Client: A tryptophan on one of the target's helices lies where two helices of my minibinder meet. The target is the anaerobic benzoate catabolism transcriptional regulator from Rhodobacterales, possibly just one domain of it.

Target sequence: MRLRIKEARLSKGLKQEDVAERIGLSRSYFAQLESGTRQLTPRKQVAIAEVLGVNPTDLVDFSAPDKDDEALLIEAFRSLSPEQRKAWLEWARVAIGSMEDAK

Starting binder, 92 residues: SVELGVRKLLGPVNKLQDELVKKVKKKLGKKKAKQVVKEIHSAFNKIKNHFQKTMKRLHAQGDRRGMALAILFFIFTAFRLENAVLEKIARN

Predicted complex (target, then binder):
Amino acid sequence: MRLRIKEARLSKGLKQEDVAERIGLSRSYFAQLESGTRQLTPRKQVAIAEVLGVNPTDLVDFSAPDKDDEALLIEAFRSLSPEQRKAWLEWARVAIGSMEDAK
Amino acid sequence: SVELGVRKLLGPVNKLQDELVKKVKKKLGKKKAKQVVKEIHSAFNKIKNHFQKTMKRLHAQGDRRGMALAILFFIFTAFRLENAVLEKIARN
């Protein structure tokens, strides 16, 4: 998952402090969210999207792996229902196993 | 094989998609569901196409860790899409 907050902010001509002030965060806290050094929660994602006038899904790119894949997997897993978590593990195990067995 | 692993994953995801379409039609009725069903098919086709392209690229690179991660994120994305659709129709 790649963050697209900076690109969206710059396309709207806004400074980091402009966005931070509107959502009640310090500029440095917002800079950490923007760079990915601080975890972007769904609540803050929605708040930032509202300030920027974009869809919350525009702020992340799920097609590009990033450098903290373990944290992203844990967050993704925790966002699922218990039934979805079971299916996620089962489907992944079968798919990965099928590729390894063919080797 | 990579093709077998992809097929083993696309089957359950296709079934998930089909069941989601049935739920939407049952909740909204056939006429009201028409646009939502089009959106479901469009969105699932996009994530499936992206997944298949990603797996081909990672396989050509010999990136087995990347392939495992792509599988995990594809499944997550399918469930997130399902959750978003179910939330949308629950508000009607």

How do they fit together?

Consultant: Nothing here comes from an assay; every structure and every effect on binding is a model's prediction. That tryptophan is the target's W91, touched by L9, P12 and V13 on the binder's first helix and I75 and F79 on its third. The third helix also covers a hydrophobic patch that includes target L73, L80 and W88. Each round compares one mutation with the incumbent, the best design so far.

Client: Is T77Y, in the binder's third helix, harmful or helpful?

Consultant: Helpful, the prediction suggests. Threonine has no steady contact with the target, whereas tyrosine reaches target M1 and F62 and hydrogen-bonds to the M1 backbone. Binder I47 and H50 also settle against F62, so the ring seems to extend the interface. T77Y is carried forward.

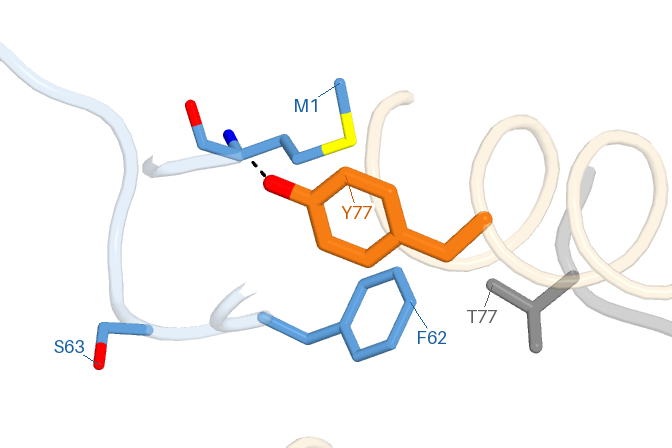
T77Y beside target M1, F62 and S63, with the old side chain gray, the new one orange and target residues blue. Here and below, any dashes link polar atoms that lie close in one sampled model; the discussion ignores those that don't recur across predictions.

Client: If F79Y were made in the same helix, would you call the result a stronger or weaker binder?

Consultant: Much weaker, by prediction. Phenylalanine nestles among target L80, Q84, A87, W88 and W91. The tyrosine variant cannot be placed reliably, so its contacts are unknown. Perhaps this largely nonpolar pocket has no room or partner for a hydroxyl. F79 stays.

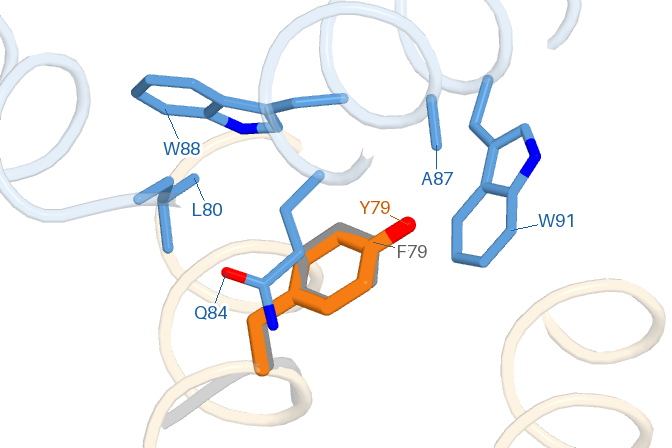
F79Y laid onto the earlier design's pose, among target L80, Q84, A87, W88 and W91.

Client: Does P12R, in the first helix, make the binder less effective?

Consultant: No, it is predicted to be about equally effective. Arginine keeps proline's contact with target W91 and adds a salt bridge to target E90, but binder V13 loses its hold on W91, among other shifts. The gains and losses may cancel, and the incumbent stands.

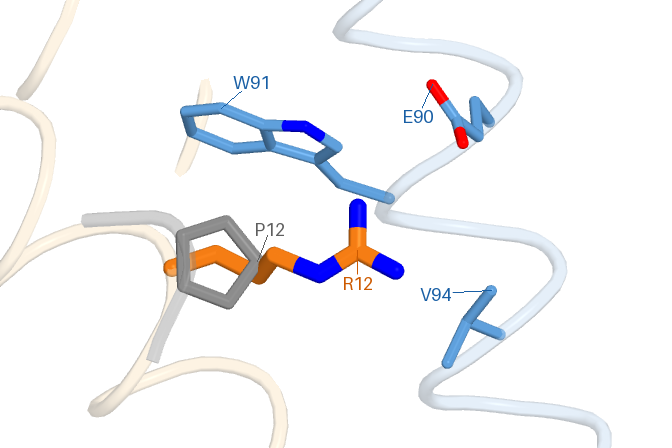
P12R with target E90, W91 and V94.

Client: Does Y77I harm or help?

Consultant: It harms predicted binding. Isoleucine still touches target F62 but gives up both the packing and the backbone hydrogen bond at target M1. Hydrophobicity alone seems insufficient without tyrosine's reach, and Y77 remains.

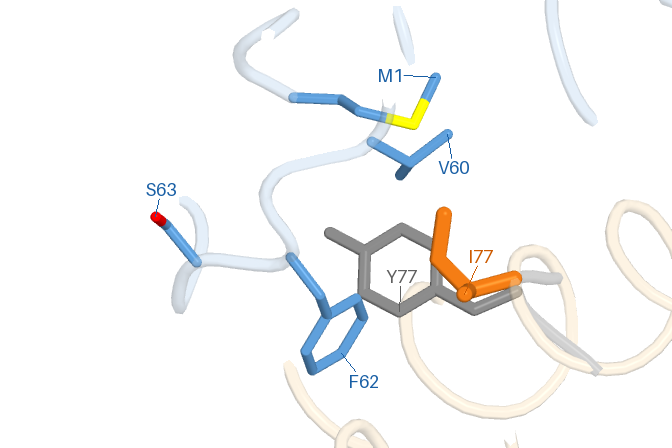
Y77I with target M1, V60, F62 and S63.

Client: Would L72I, in the binder's third helix, give a stronger or weaker binder?

Consultant: Weaker, as modelled. Leucine lies against target L73 and W88. Isoleucine retains W88, including the backbone hydrogen bond, but loses L73, and binder R65 loses its salt bridge to target E70. Branching nearer the backbone probably fits less well here, so the leucine is kept.

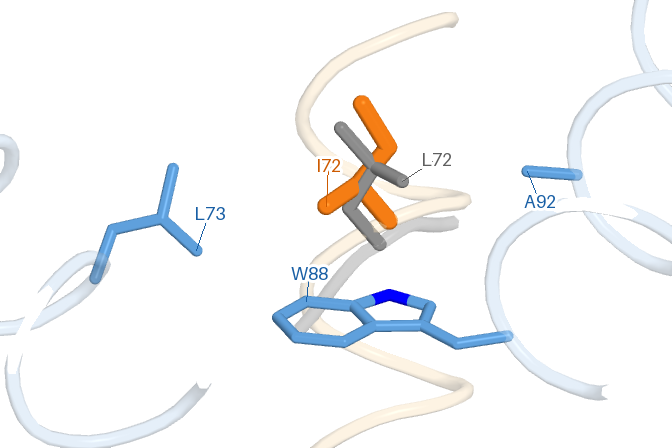
Binder L72I with target L73, W88 and A92.

Client: Does F73K, next door, render the binder less effective?

Consultant: No, more effective in the prediction. Phenylalanine rests on target P65, D69, L72 and L73. Lysine still leans on target L72 and forms salt bridges with target D66 and D69. A hydrocarbon stem with a positive tip plausibly suits this acidic rim. Contacts shift elsewhere too, including a new salt bridge from binder R64 to target E100. F73K joins the incumbent.

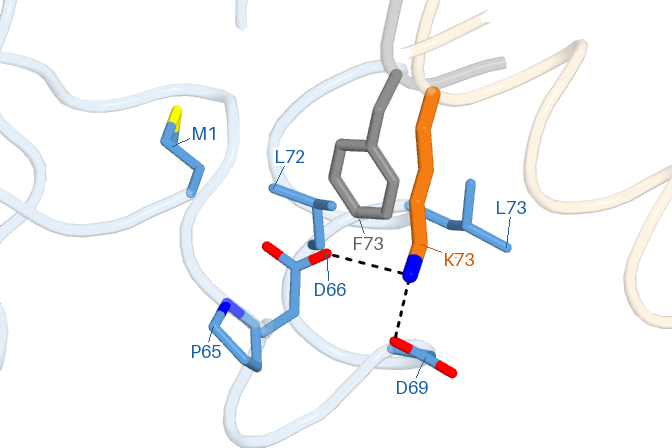
Binder F73K with target P65, D66, D69, L72 and L73.

Client: Is L81S, further along that helix, harmful or helpful?

Consultant: Neither, going by the prediction. Leucine contacts target T57 and F62, while serine only grazes F62. Binder E39 picks up packing and a hydrogen bond at T57, which may compensate. The incumbent keeps L81.

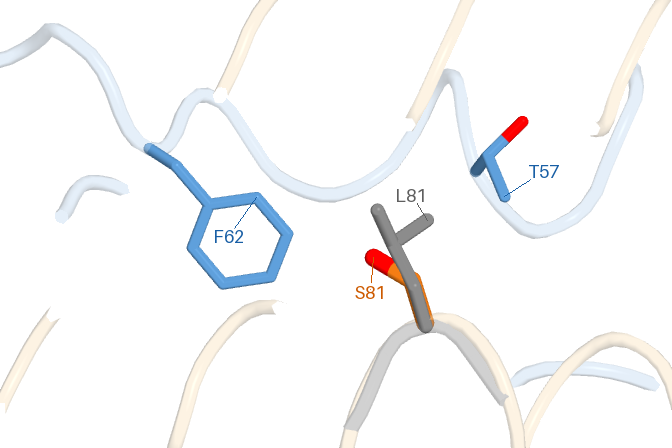
L81S with target T57 and F62.

Client: With K88L, late in the third helix, is the binder stronger or weaker?

Consultant: Neither; computed binding is comparable to before. Lysine lies against target V46 and P56, and leucine keeps only V46. The positive charge seems dispensable here, but removing it brings no advantage, so K88 stays.

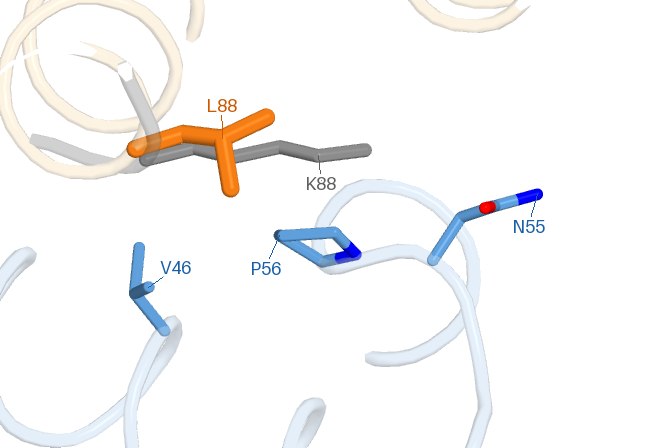
K88L with target V46, N55 and P56.

Client: Does E39M, in the second helix, leave the binder less effective?

Consultant: No, it is expected to be more effective. Glutamate touches target N55 and hydrogen-bonds to it. Methionine gives up that bond but lies across both N55 and target T57. Broader packing may be worth more here than a polar bond that competes with water. E39M is carried forward.

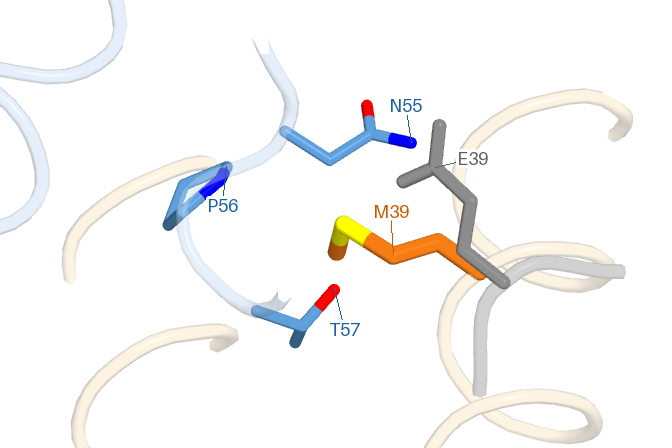
E39M with target N55, P56 and T57.

Client: Is F76S, in the middle of the third helix, harmful or helpful?

Consultant: Very harmful, by prediction. The ring fills the space among target L72, E75, A76, L80 and W88, whereas serine scarcely reaches the surface. Binder K73 and Y77 also lose contact with target L72. The small polar group probably leaves a hollow in the core of the interface. F76 is retained.

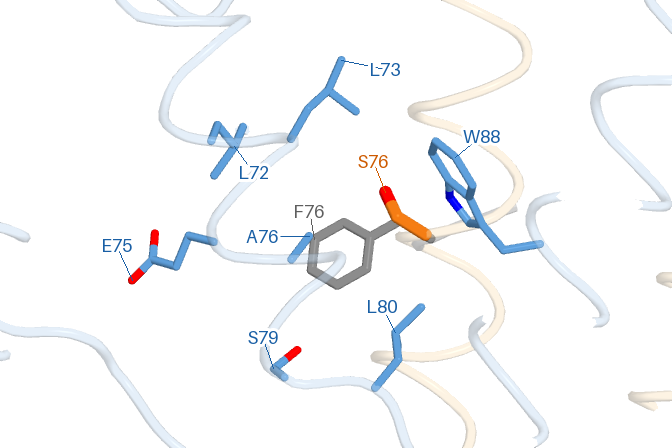
F76S with target L72, L73, E75, A76, L80 and W88.

Client: If Y77D were made, would you expect stronger or weaker binding?

Consultant: I would expect far weaker binding. In the incumbent, tyrosine rests against target M1, F62 and L72. The aspartate variant has no trustworthy placement, so I can only infer that a short, charged group suits those nonpolar neighbors poorly. The mutation is set aside.

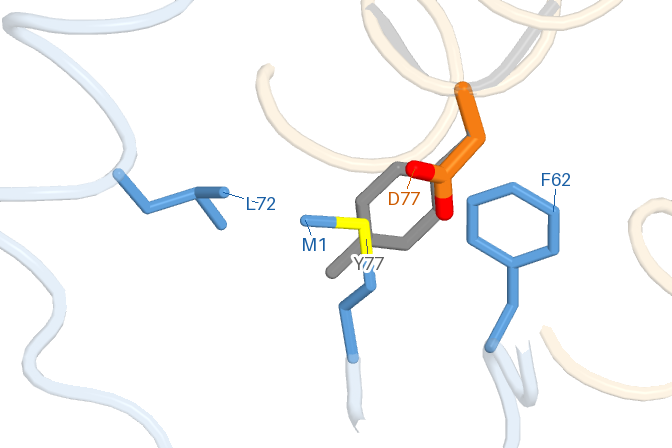
Y77D laid onto the earlier design's pose, with target M1, F62 and L72.

Client: Does A68I, early in the third helix, make the binder less effective?

Consultant: No, about equally effective in the model. Alanine and isoleucine both touch target I96. The extra bulk finds no new partner, while binder L72 loses target A92 and binder F76 loses target W88. A68 stays.

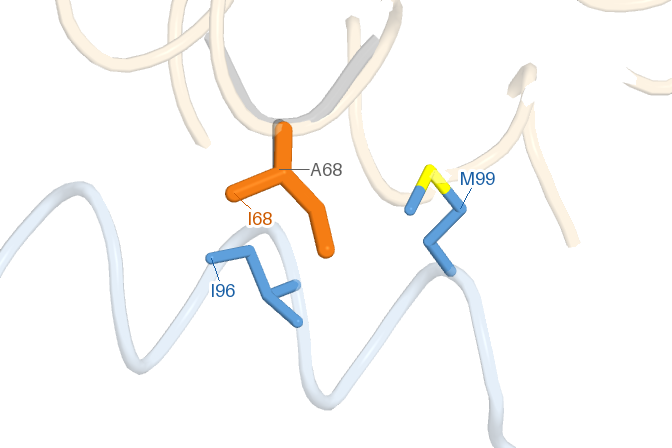
A68I with target I96 and M99.

Client: Does L4Q, in the first helix, harm or help?

Consultant: Neither, the prediction suggests. Leucine sits against target S98, and glutamine only brushes it. That peripheral contact seems to contribute little, and the incumbent is unchanged.

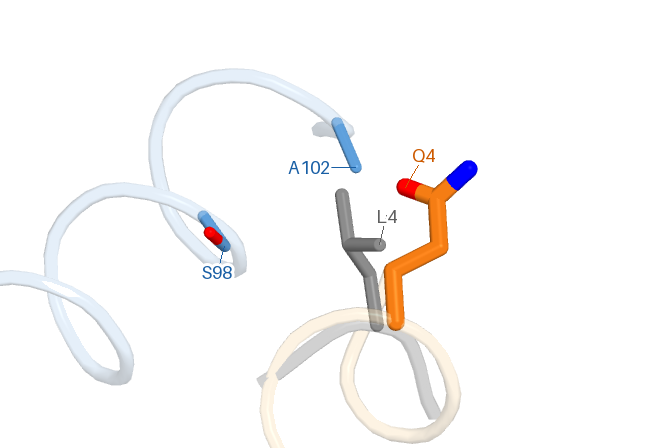
L4Q with target S98 and A102.

Client: Would Y77V make a stronger or weaker binder?

Consultant: Much weaker, as computed. Valine keeps target F62 but loses tyrosine's contacts with target M1 and L72. Binder F76 also parts from target W88, and binder K88 from target V46. Like isoleucine, valine appears too short to span this site, so Y77 is kept.

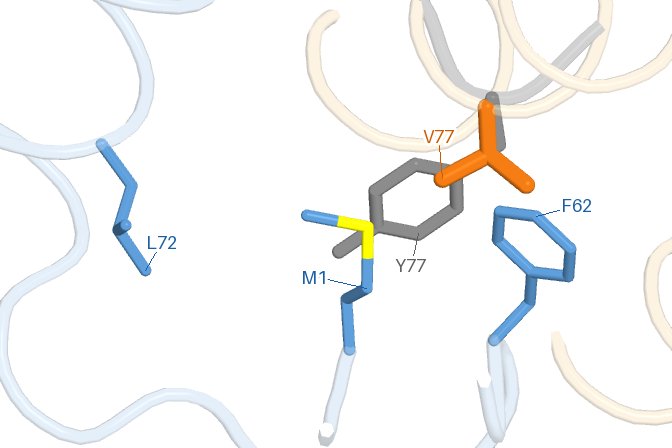
Y77V with target M1, F62 and L72.

Client: Does E82R, in the third helix, render the binder less effective?

Consultant: Yes, far less effective by prediction. Glutamate hydrogen-bonds to target Q84, which arginine hardly touches, and binder R80 and L81 both come away from target F62. Arginine's bulk and reversed charge may unsettle the helix's seating. The lost bond alone is an unlikely explanation, since it also disappears with L81S at no evident cost. E82 remains.

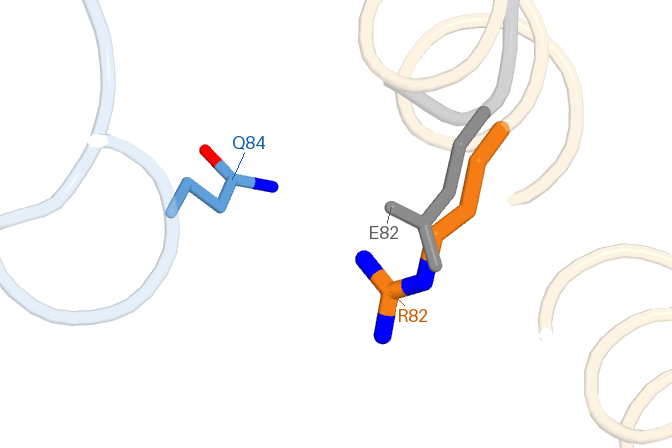
E82R with target Q84.

Client: Is R80Q, on the same helix, harmful or helpful?

Consultant: Harmful, according to the model. Arginine forms a salt bridge with target E75, hydrogen-bonds to the backbone of target L40 and lies against target F62. Glutamine trades all that for contact with target M1. Length and positive charge probably both matter, and R80 stays.

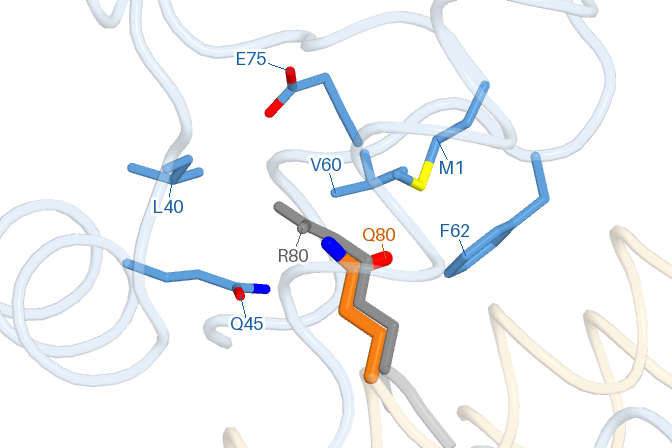
R80Q with target M1, L40, F62 and E75.

Client: With M39N, would you call the binder stronger or weaker?

Consultant: Weaker, in the prediction. Asparagine hydrogen-bonds to target N55, as glutamate does, but loses methionine's packing against target T57. Both polar residues thus suggest that covering this surface matters more than bonding to N55. M39 is retained.

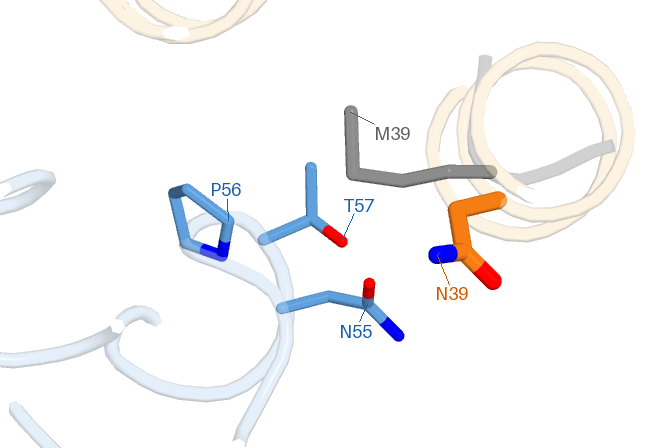
M39N with target N55, P56 and T57.

Client: Does A84I, in the third helix, make the binder less effective?

Consultant: No, it is predicted to be more effective. Alanine only skims target P42, Q45 and V46, while isoleucine fits against target Q45 and P56. Binder M39 gains contact with P56 too. Filling this gap seems to outweigh the contacts lost between binder F76 and target W88, and between binder L81 and target T57. A84I joins the incumbent.

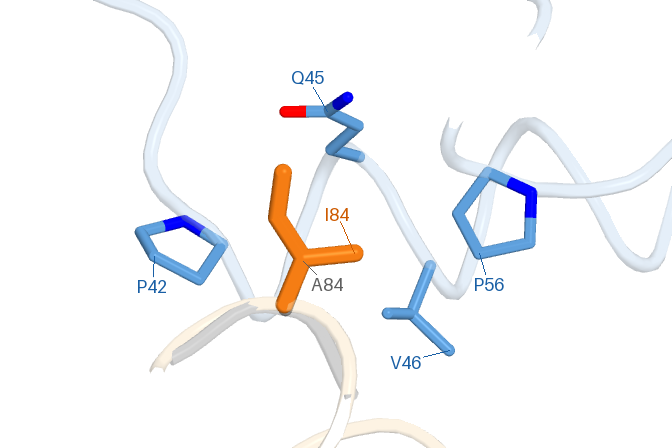
A84I with target P42, Q45, V46 and P56.

Client: Which design comes out best overall?

Consultant: The one combining E39M, F73K, T77Y and A84I. Its predicted binding is far better than the starting design's, and its interface is modelled with confidence.

Its sequence: SVELGVRKLLGPVNKLQDELVKKVKKKLGKKKAKQVVKMIHSAFNKIKNHFQKTMKRLHAQGDRRGMALAILKFIFYAFRLENIVLEKIARN

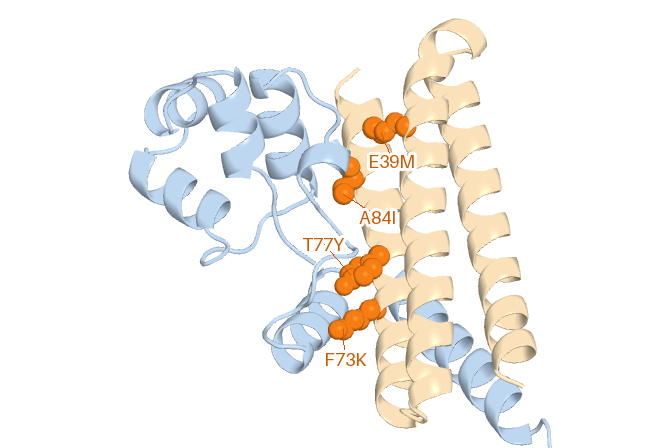
The whole final complex, with the target pale blue, the binder pale orange and side chains that differ from the start as orange spheres.

Client: What does this target want from a binder, then?

Consultant: The predictions favor an aromatic core on the binder's third helix: phenylalanine at 76 against target A76 and L80, phenylalanine at 79 beside target W88 and W91, and tyrosine at 77 spanning target M1, F62 and L72. Around that core they favor well-fitted nonpolar side chains, with leucine at binder position 72, methionine at 39 over target N55 to T57, and isoleucine at 84 against target Q45 and P56.

They also favor charges with partners: lysine at binder 73 for target D66 and D69, arginine at 80 for target E75, and glutamate at 82 for target Q84. Binder positions 4, 12, 68, 81 and 88 look tolerant, though each is judged on a single substitution.

In the binder, they argue against shrinking the rings at 76 or 77, adding a hydroxyl at 79 and reversing the charge at 82. Isoleucine at 72, asparagine at 39 and glutamine at 80 also carry a clear predicted cost.